# Mutating a minibinder against a gammaproteobacterial VOC family protein

An isoleucine on one strand of the target offered a greasy, branched side chain for a binder to gather around. Two positions before it lay an aspartate, and a proline, a tyrosine and two helical leucines extended the site into a largely nonpolar surface. The target was a VOC family protein from Gammaproteobacteria, and the starting design was a 69-residue minibinder.

Target sequence: MQYQQLKAQWPDFSQAILNFATLLGLKDGPLVCDHAALRVNDLTTAQALLAQWQEKGYVISDSIINGRPIYIIALNEPLQLGDWKIECVELPFPSKPYPQQGWEHIELVLPGNAVTMAELEQTLNTINPNIAAVLAANPSIKVKRSAPHAEGEKLANPTIAFKLNNICIKVHSADIKAVVASEKE

Starting design: MIKLKIAQKKGKSLFIRVLGEGNKRLAFIQVYKDGRVEIYPLTTNPKEIKAFIKEVKKNMKEILKEVNK

Predicted complex (target, then binder):
Amino acid sequence: MQYQQLKAQWPDFSQAILNFATLLGLKDGPLVCDHAALRVNDLTTAQALLAQWQEKGYVISDSIINGRPIYIIALNEPLQLGDWKIECVELPFPSKPYPQQGWEHIELVLPGNAVTMAELEQTLNTINPNIAAVLAANPSIKVKRSAPHAEGEKLANPTIAFKLNNICIKVHSADIKAVVASEKE
Amino acid sequence: MIKLKIAQKKGKSLFIRVLGEGNKRLAFIQVYKDGRVEIYPLTTNPKEIKAFIKEVKKNMKEILKEVNK
């Protein structure tokens, strides 16, 4: 898998995300999409992609999470996903095999600077008061709540992940660039 | 000048962050208790790669001592 294959996959991934965001009632809100994330199963492929993405941007974060490196690349030219301009790509190095490689998820920044899961859920319900009904009507949507934390990360960043088939939309409260700026080096 | 900083110690391995001039991030290096080494270059500059490999080799005894604590 190379950079050109990821570029070729982007239109189909974008459409699937937009359909899913519309289903979740998140497409038209005051949301920022701060990054898109990759899944790669092979170390050699991940290393090659890291080099290729550095031709298109620069690494703003490199951290060890769950026993492998994760890189955040700020793009010279944003990726376009509907009306969202995505300025960062997340490239995790492989830890366990993924069923499908390539584009996997996006993350949306909710307003209001939530620092707890309860605050994040309150903001989410303000954005789409029908979200619980949508989830009840669509049991194939899997929901996971977490508070991911990179080594040295200082901002609380509660996260809710919505997964449908092989794509995922996550919501969180702290923009990835702000999270990176809060980290010690 | 090359700097080596512990990034994470987990289980049977140690991750080391490799920094160059101006704290430029050059690589991660993972060293196992049994002496295996995995290298994750961030830089593509061959001179920087050669430099940090030399520095890691110079410090390998201390790195192995640290991973085995």

All structures and binding outcomes described here came from computation, and none was measured.

In the starting model, the binder met the target mainly through four strands and a loop. Its Gln8, Phe15 and Phe28 surrounded that isoleucine, Ile64, while its Arg17 and Arg25 paired with the aspartate, Asp62. Binder residues 38 and 40–42 covered the region around target Leu43, Gln47 and Leu50. A script chose the mutations, and each candidate was built on the best design so far and compared with it.

## Candidate 1: Phe15→Met and Phe28→His

Phe15→Met and Phe28→His together greatly reduced predicted binding. Phe15, on the binder's second strand, had rested against target Ile64, Gly67 and Pro69. Phe28, on the third, had covered target Asp62, Ser63, Ile64, Pro69 and Tyr71.

The variant could not be placed reliably on the target, so its new contacts were unknown. Methionine lacks a flat ring and histidine is smaller and more polar than phenylalanine, so either could have loosened the cluster around Ile64. Neither was kept.

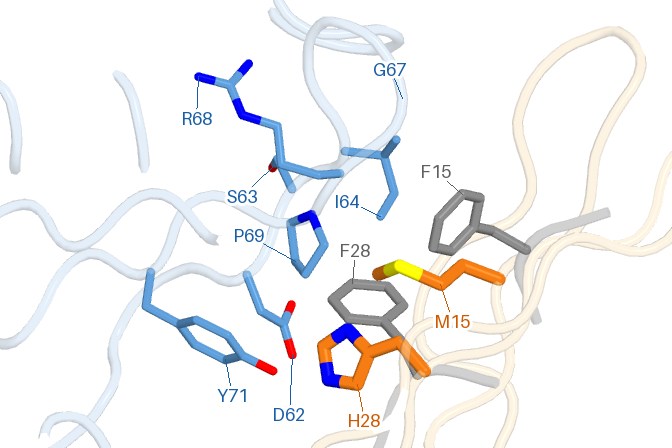
Phe15→Met and Phe28→His near target Ile64, Gly67, Pro69 and Tyr71, with old side chains in gray, new ones in orange and target residues in blue. Throughout, dashed lines are the polar contacts of just the one model drawn; the text follows the consensus of the predictions, so the two can differ.

## Candidate 2: Arg25→Lys and Pro41→Asn

With Arg25→Lys and Pro41→Asn, predicted binding fell sharply. Arg25, on the third strand, had formed salt bridges with target Asp62 and Glu185. The backbone of Pro41, on the fourth, had hydrogen-bonded to target Gln47.

No dependable binding arrangement emerged. Lysine keeps the charge but offers fewer hydrogen-bonding geometries than arginine, while asparagine frees a backbone that proline restrains. The two effects could not be separated, and both mutations were dropped.

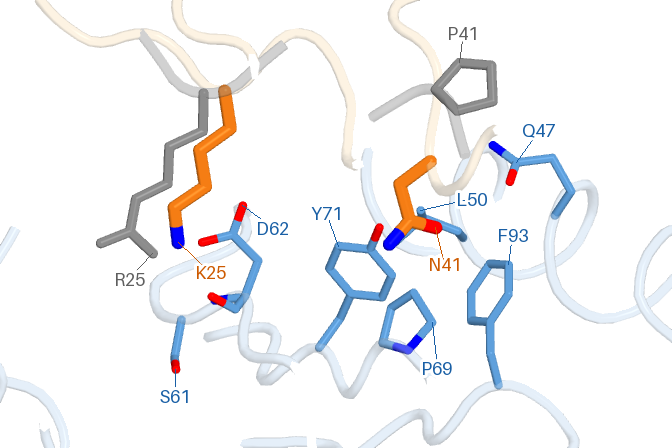
Arg25→Lys and Pro41→Asn, laid onto the earlier design's pose, with target Asp62, Gln47 and nearby residues.

## Candidate 3: Ala7→Val and Lys10→Glu

Ala7→Val and Lys10→Glu, both on the first strand, improved predicted binding. Valine only grazed target Ile64 and Glu151, as alanine had. Lys10 had brushed target Asn66 and Gly67, whereas Glu10 brushed Gly67 alone.

Such faint contacts did not explain the gain. Valine favors strands and may have steadied the binder, and glutamate may have eased repulsion in a lysine-rich stretch, but neither was tested alone. Both were carried forward.

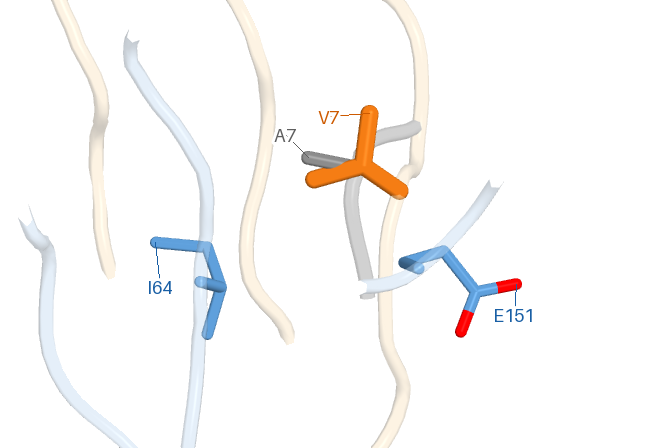
Ala7→Val beside target Ile64 and Glu151.

## Candidate 4: Glu10→Lys and Phe28→His

Combining Glu10→Lys with Phe28→His cut predicted binding steeply and left the binder's position uncertain. In the best design so far, Glu10 had only skimmed target Gly67, while Phe28 had lain across target Asp62, Ser63, Ile64 and Pro69.

The starting design had accommodated lysine at position 10, which made histidine the likelier cause. Its polar ring was probably a poor cover for the hydrocarbon of Ile64 and Pro69. The pair was discarded.

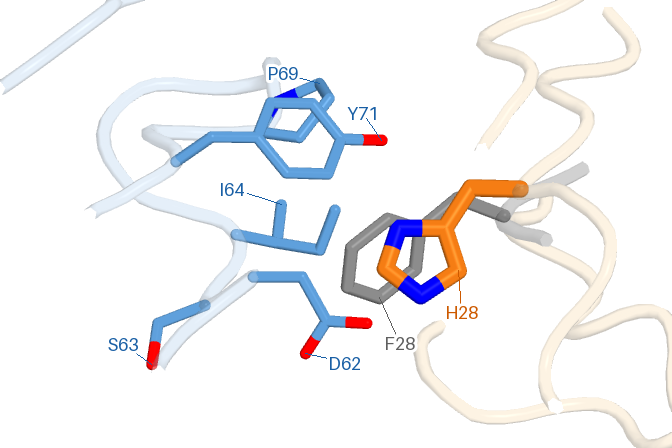
Phe28→His among target Asp62, Ser63, Ile64, Pro69 and Tyr71.

## Candidate 5: Arg17→Glu and Tyr40→Val

After Arg17→Glu and Tyr40→Val, predicted binding was much reduced. Arg17, on the second strand, had held target Asp62 through both a salt bridge and a hydrogen bond to its backbone. Tyr40, on the fourth, had nestled against target Leu43, Pro69 and Phe93.

The modelled complex was too uncertain to give new contacts. Glutamate would put a negative charge beside another, and valine is probably too short to span the patch that tyrosine covered. Either might have been enough, and neither was retained.

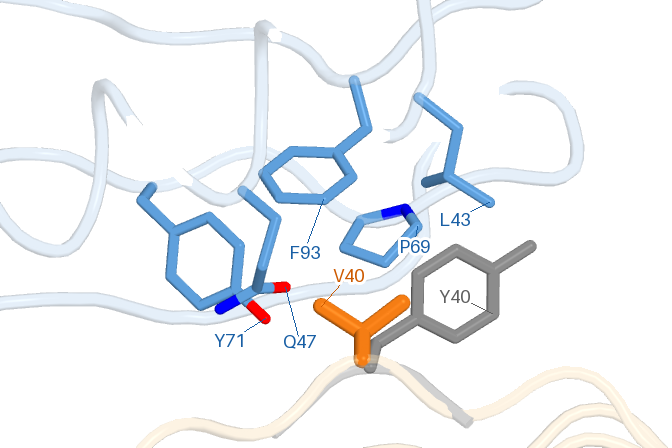
Tyr40→Val, laid onto the earlier design's pose, near target Leu43, Pro69 and Phe93.

## Candidate 6: Glu10→Leu and Phe28→Tyr

The pairing of Glu10→Leu and Phe28→Tyr brought a large drop in predicted binding, with no trustworthy placement of the binder. Again, a marginal contact with target Gly67 changed alongside the ring that covered target Asp62 through Ile64 and Pro69.

Tyrosine adds only a hydroxyl, but that group needs room and a hydrogen-bonding partner, which this spot may not have offered. A contribution from Leu10 could not be excluded. Both mutations were set aside.

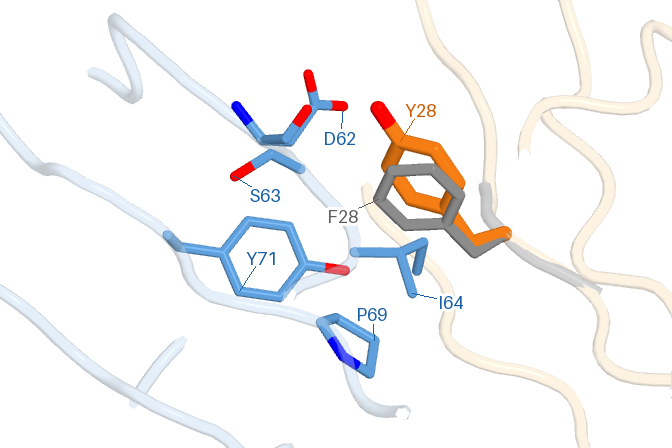
Phe28→Tyr, laid onto the earlier design's pose, with target Asp62, Ile64, Pro69 and Tyr71.

## Candidate 7: Leu42→Phe

Leu42→Phe alone strongly reduced predicted binding. Leu42, in the loop after the fourth strand, had tucked against target Leu50, Val59 and Tyr71 while its backbone hydrogen-bonded to target Gln54.

With phenylalanine, no convincing complex was found. Both side chains are hydrophobic, so shape was the probable issue: a larger, rigid ring may not have fitted without displacing the loop and its hydrogen bond. Leucine stayed.

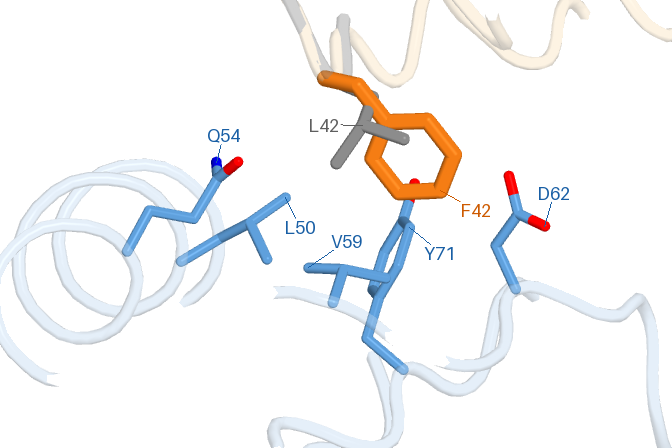
Leu42→Phe, laid onto the earlier design's pose, near target Leu50, Gln54, Val59 and Tyr71.

## Candidate 8: Glu10→Val and Phe28→Ile

For Glu10→Val with Phe28→Ile, predicted binding was far weaker and the docking was unresolved. Isoleucine kept position 28 nonpolar, but its compact, branched shape was unlikely to reach from target Asp62 to Pro69 as the ring had. Valine replaced a glutamate that had scarcely met target Gly67.

Histidine, tyrosine and isoleucine had now all accompanied large losses at position 28, suggesting a need for a flat, wholly nonpolar ring, although each had come with a second mutation. Glu10 and Phe28 remained.

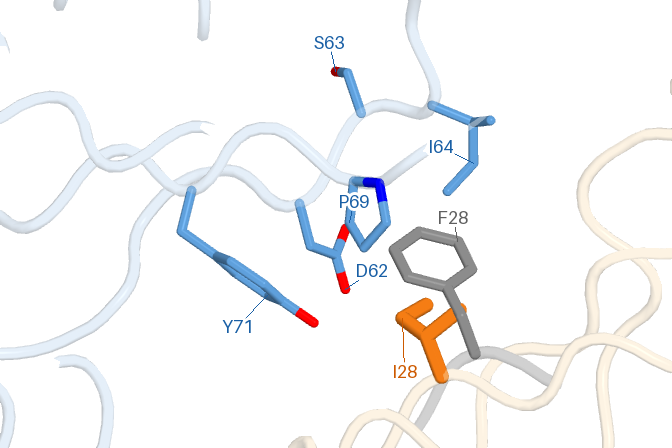
Phe28→Ile beside target Asp62, Ser63, Ile64, Pro69 and Tyr71.

## Candidate 9: Tyr40→Arg

Predicted binding dropped heavily with Tyr40→Arg, and the model no longer settled on a clear interface. The target residues that tyrosine had touched, Leu43, Pro69 and Phe93, were all nonpolar and offered nothing to balance a charge.

Arginine has the length that valine lacked in candidate 5, but its tip is costly to strip of water. Both results fitted a preference for a broad, uncharged side chain, and Tyr40 was kept.

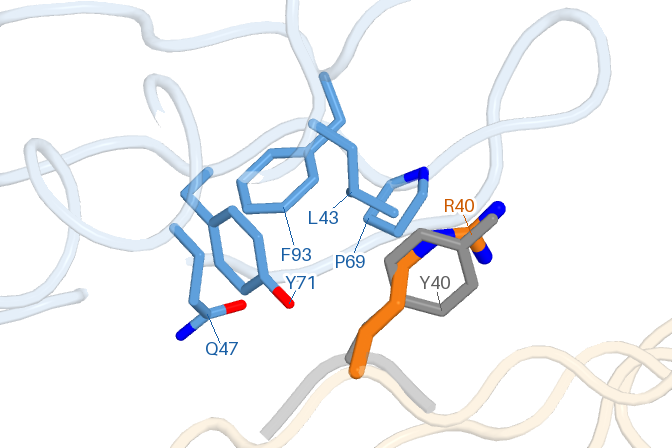
Tyr40→Arg, laid onto the earlier design's pose, facing target Leu43, Pro69 and Phe93.

## Candidate 10: Phe15→Met

On its own, Phe15→Met reduced predicted binding by a wide margin. In the best design so far, the ring had lain against target Ile64 and Gly67, whereas the methionine variant had no well-defined place on the target.

Glycine has no side chain and leaves its backbone open to a flat partner, a role that flexible methionine may have filled poorly. The result also suggested that this mutation could have sufficed for the loss in candidate 1. It was not adopted.

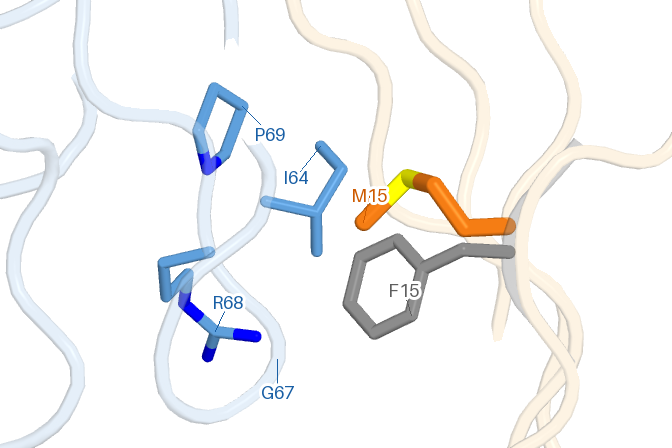
Phe15→Met near target Ile64, Gly67, Arg68 and Pro69.

## Candidate 11: Phe15→Asn

Substituting Phe15→Asn severely reduced predicted binding, and no credible complex took shape. Asparagine is short and polar, so it would be expected to leave much of target Ile64 and Gly67 uncovered.

Taken with methionine, this implied that the position needed both a nonpolar surface and the breadth of a ring. Phe15 remained in place.

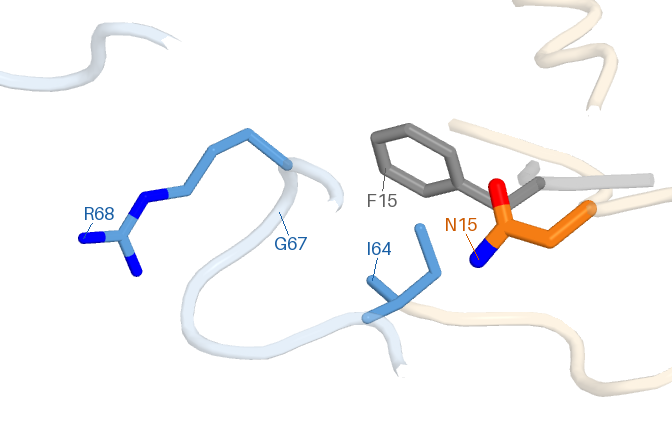
Phe15→Asn next to target Ile64, Gly67 and Arg68.

## Candidate 12: Ile49→Lys

With Ile49→Lys, predicted binding improved. Position 49 lay in the binder's helix, and neither residue made any lasting contact with the target, so the contacts offered no explanation.

Lysine suits a solvent-facing helix position better than β-branched isoleucine, and it may have supported the fold. The mutation joined Val7 and Glu10 in the best design so far.

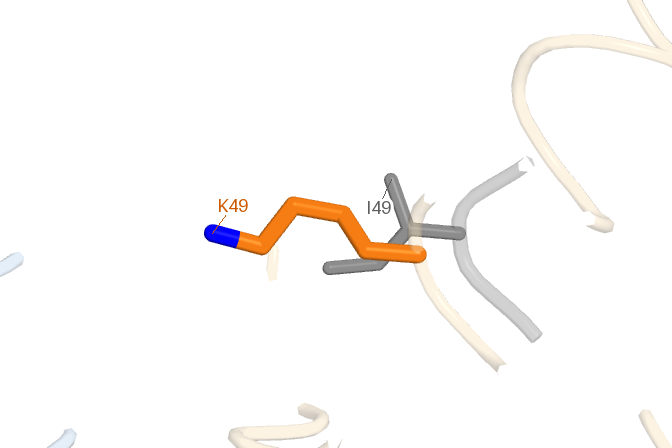
Ile49→Lys, with no target residue close enough to be drawn.

## Candidate 13: Gln8→Phe and Phe15→Tyr

Gln8→Phe together with Phe15→Tyr left predicted binding greatly reduced. Gln8, on the first strand, had leaned on target Ile64 and hydrogen-bonded to its backbone, while Phe15 had covered Ile64 and Gly67.

The new arrangement could not be established. A phenylalanine side chain cannot make glutamine's hydrogen bond, and tyrosine's hydroxyl may have crowded the target loop. With the cause undivided between them, both were dropped.

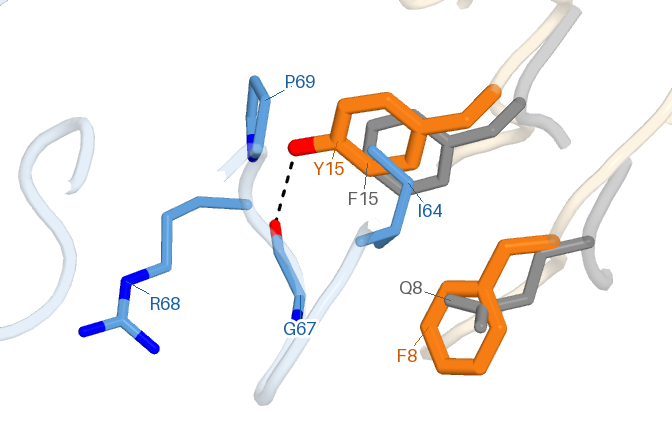
Gln8→Phe and Phe15→Tyr around target Ile64, Gly67, Arg68 and Pro69.

## Candidate 14: Ile39→Val

Ile39→Val left predicted binding essentially unchanged. Although it sat on the fourth strand between two interface residues, position 39 had no persistent target contact before or after.

Side chains alternate faces along a strand, so this one probably pointed away from the target, where a similar β-branched residue would serve. With no gain, isoleucine was retained.

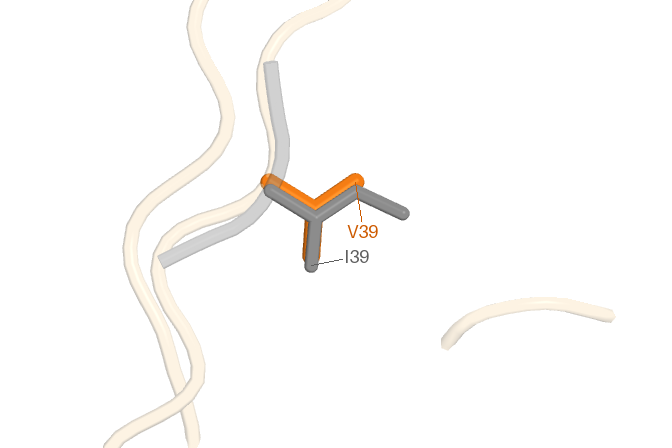
Ile39→Val, with no target residue near enough to appear.

## Candidate 15: Leu19→Ile and Glu38→Gln

Leu19→Ile and Glu38→Gln together raised predicted binding. Position 19, on the second strand, stayed out of regular contact with the target. On the fourth strand, Gln38 rested against target Leu43 as Glu38 had. Elsewhere, binder Arg25 lost its close packing against target Asp62 but kept the salt bridge.

No new contact accounted for the improvement. A neutral amide may be easier to place beside leucine than a carboxylate, and isoleucine favors strands, but neither could be credited alone. Both were carried forward.

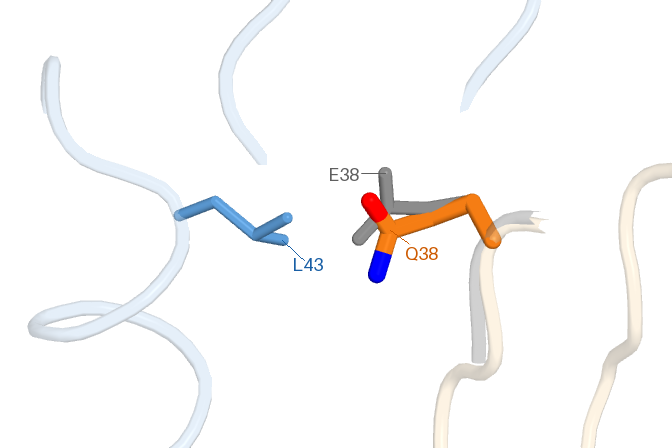
Glu38→Gln against target Leu43.

## Candidate 16: Arg25→His

Under Arg25→His, predicted binding was reduced. Arginine had formed a salt bridge with target Asp62, whereas histidine lay against that residue and hydrogen-bonded to it.

The interface survived, but a mostly neutral ring apparently could not replace the charge pair. Lysine had kept the charge in candidate 2, yet its pairing with Pro41→Asn left open whether charge alone was sufficient. Arg25 was kept.

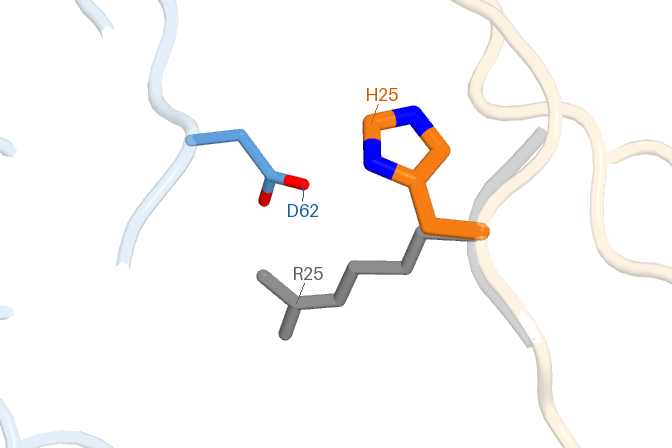
Arg25→His beside target Asp62.

## The best design overall

The best design was candidate 15, carrying Ala7→Val, Lys10→Glu, Leu19→Ile, Glu38→Gln and Ile49→Lys.

Final design: MIKLKIVQKEGKSLFIRVIGEGNKRLAFIQVYKDGRVQIYPLTTNPKEKKAFIKEVKKNMKEILKEVNK

Its predicted binding was greatly improved over the start, and its interface was modelled with confidence. All five mutations lay at the edge of the interface or away from it, and the central side chains were those of the starting design.

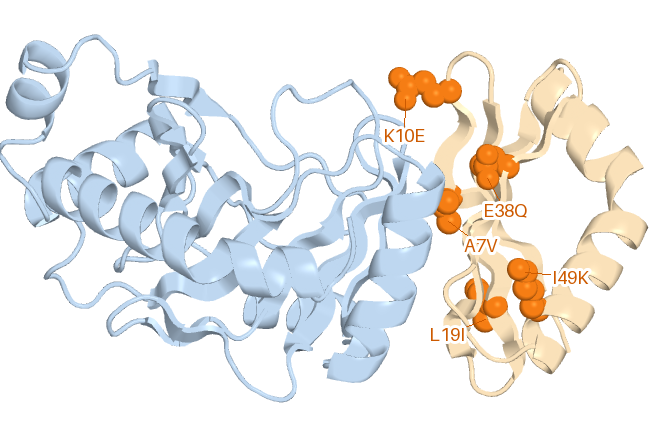
The whole final complex, with the target in pale blue, the binder in pale orange and side chains that differ from the start as orange spheres.

## What this target wants from a binder

The predictions favored phenylalanines at binder positions 15 and 28, the first over target Ile64 and Gly67 and the second across Asp62, Ser63, Ile64 and Pro69, with Gln8 also against Ile64. They favored arginines at 17 and 25 for target Asp62. Further along, they favored a broad, uncharged Tyr40 over target Leu43, Pro69 and Phe93, and a leucine-sized residue at 42 against Leu50, Val59 and Tyr71. The backbones of binder Pro41 and Leu42 supplied hydrogen bonds to target Gln47 and Gln54, and neutral Gln38 sat beside Leu43.

Single mutations gave the clearest things to avoid: losing the ring at 15, adding positive charge at 40, enlarging 42 to phenylalanine and trading the salt bridge at 25 for a hydrogen bond. The preferences at 8, 17, 28, 38 and 41 rested on paired mutations and were less certain. Overall, the predictions favored preserving the central contacts and seeking gains at the rim and within the binder's own fold.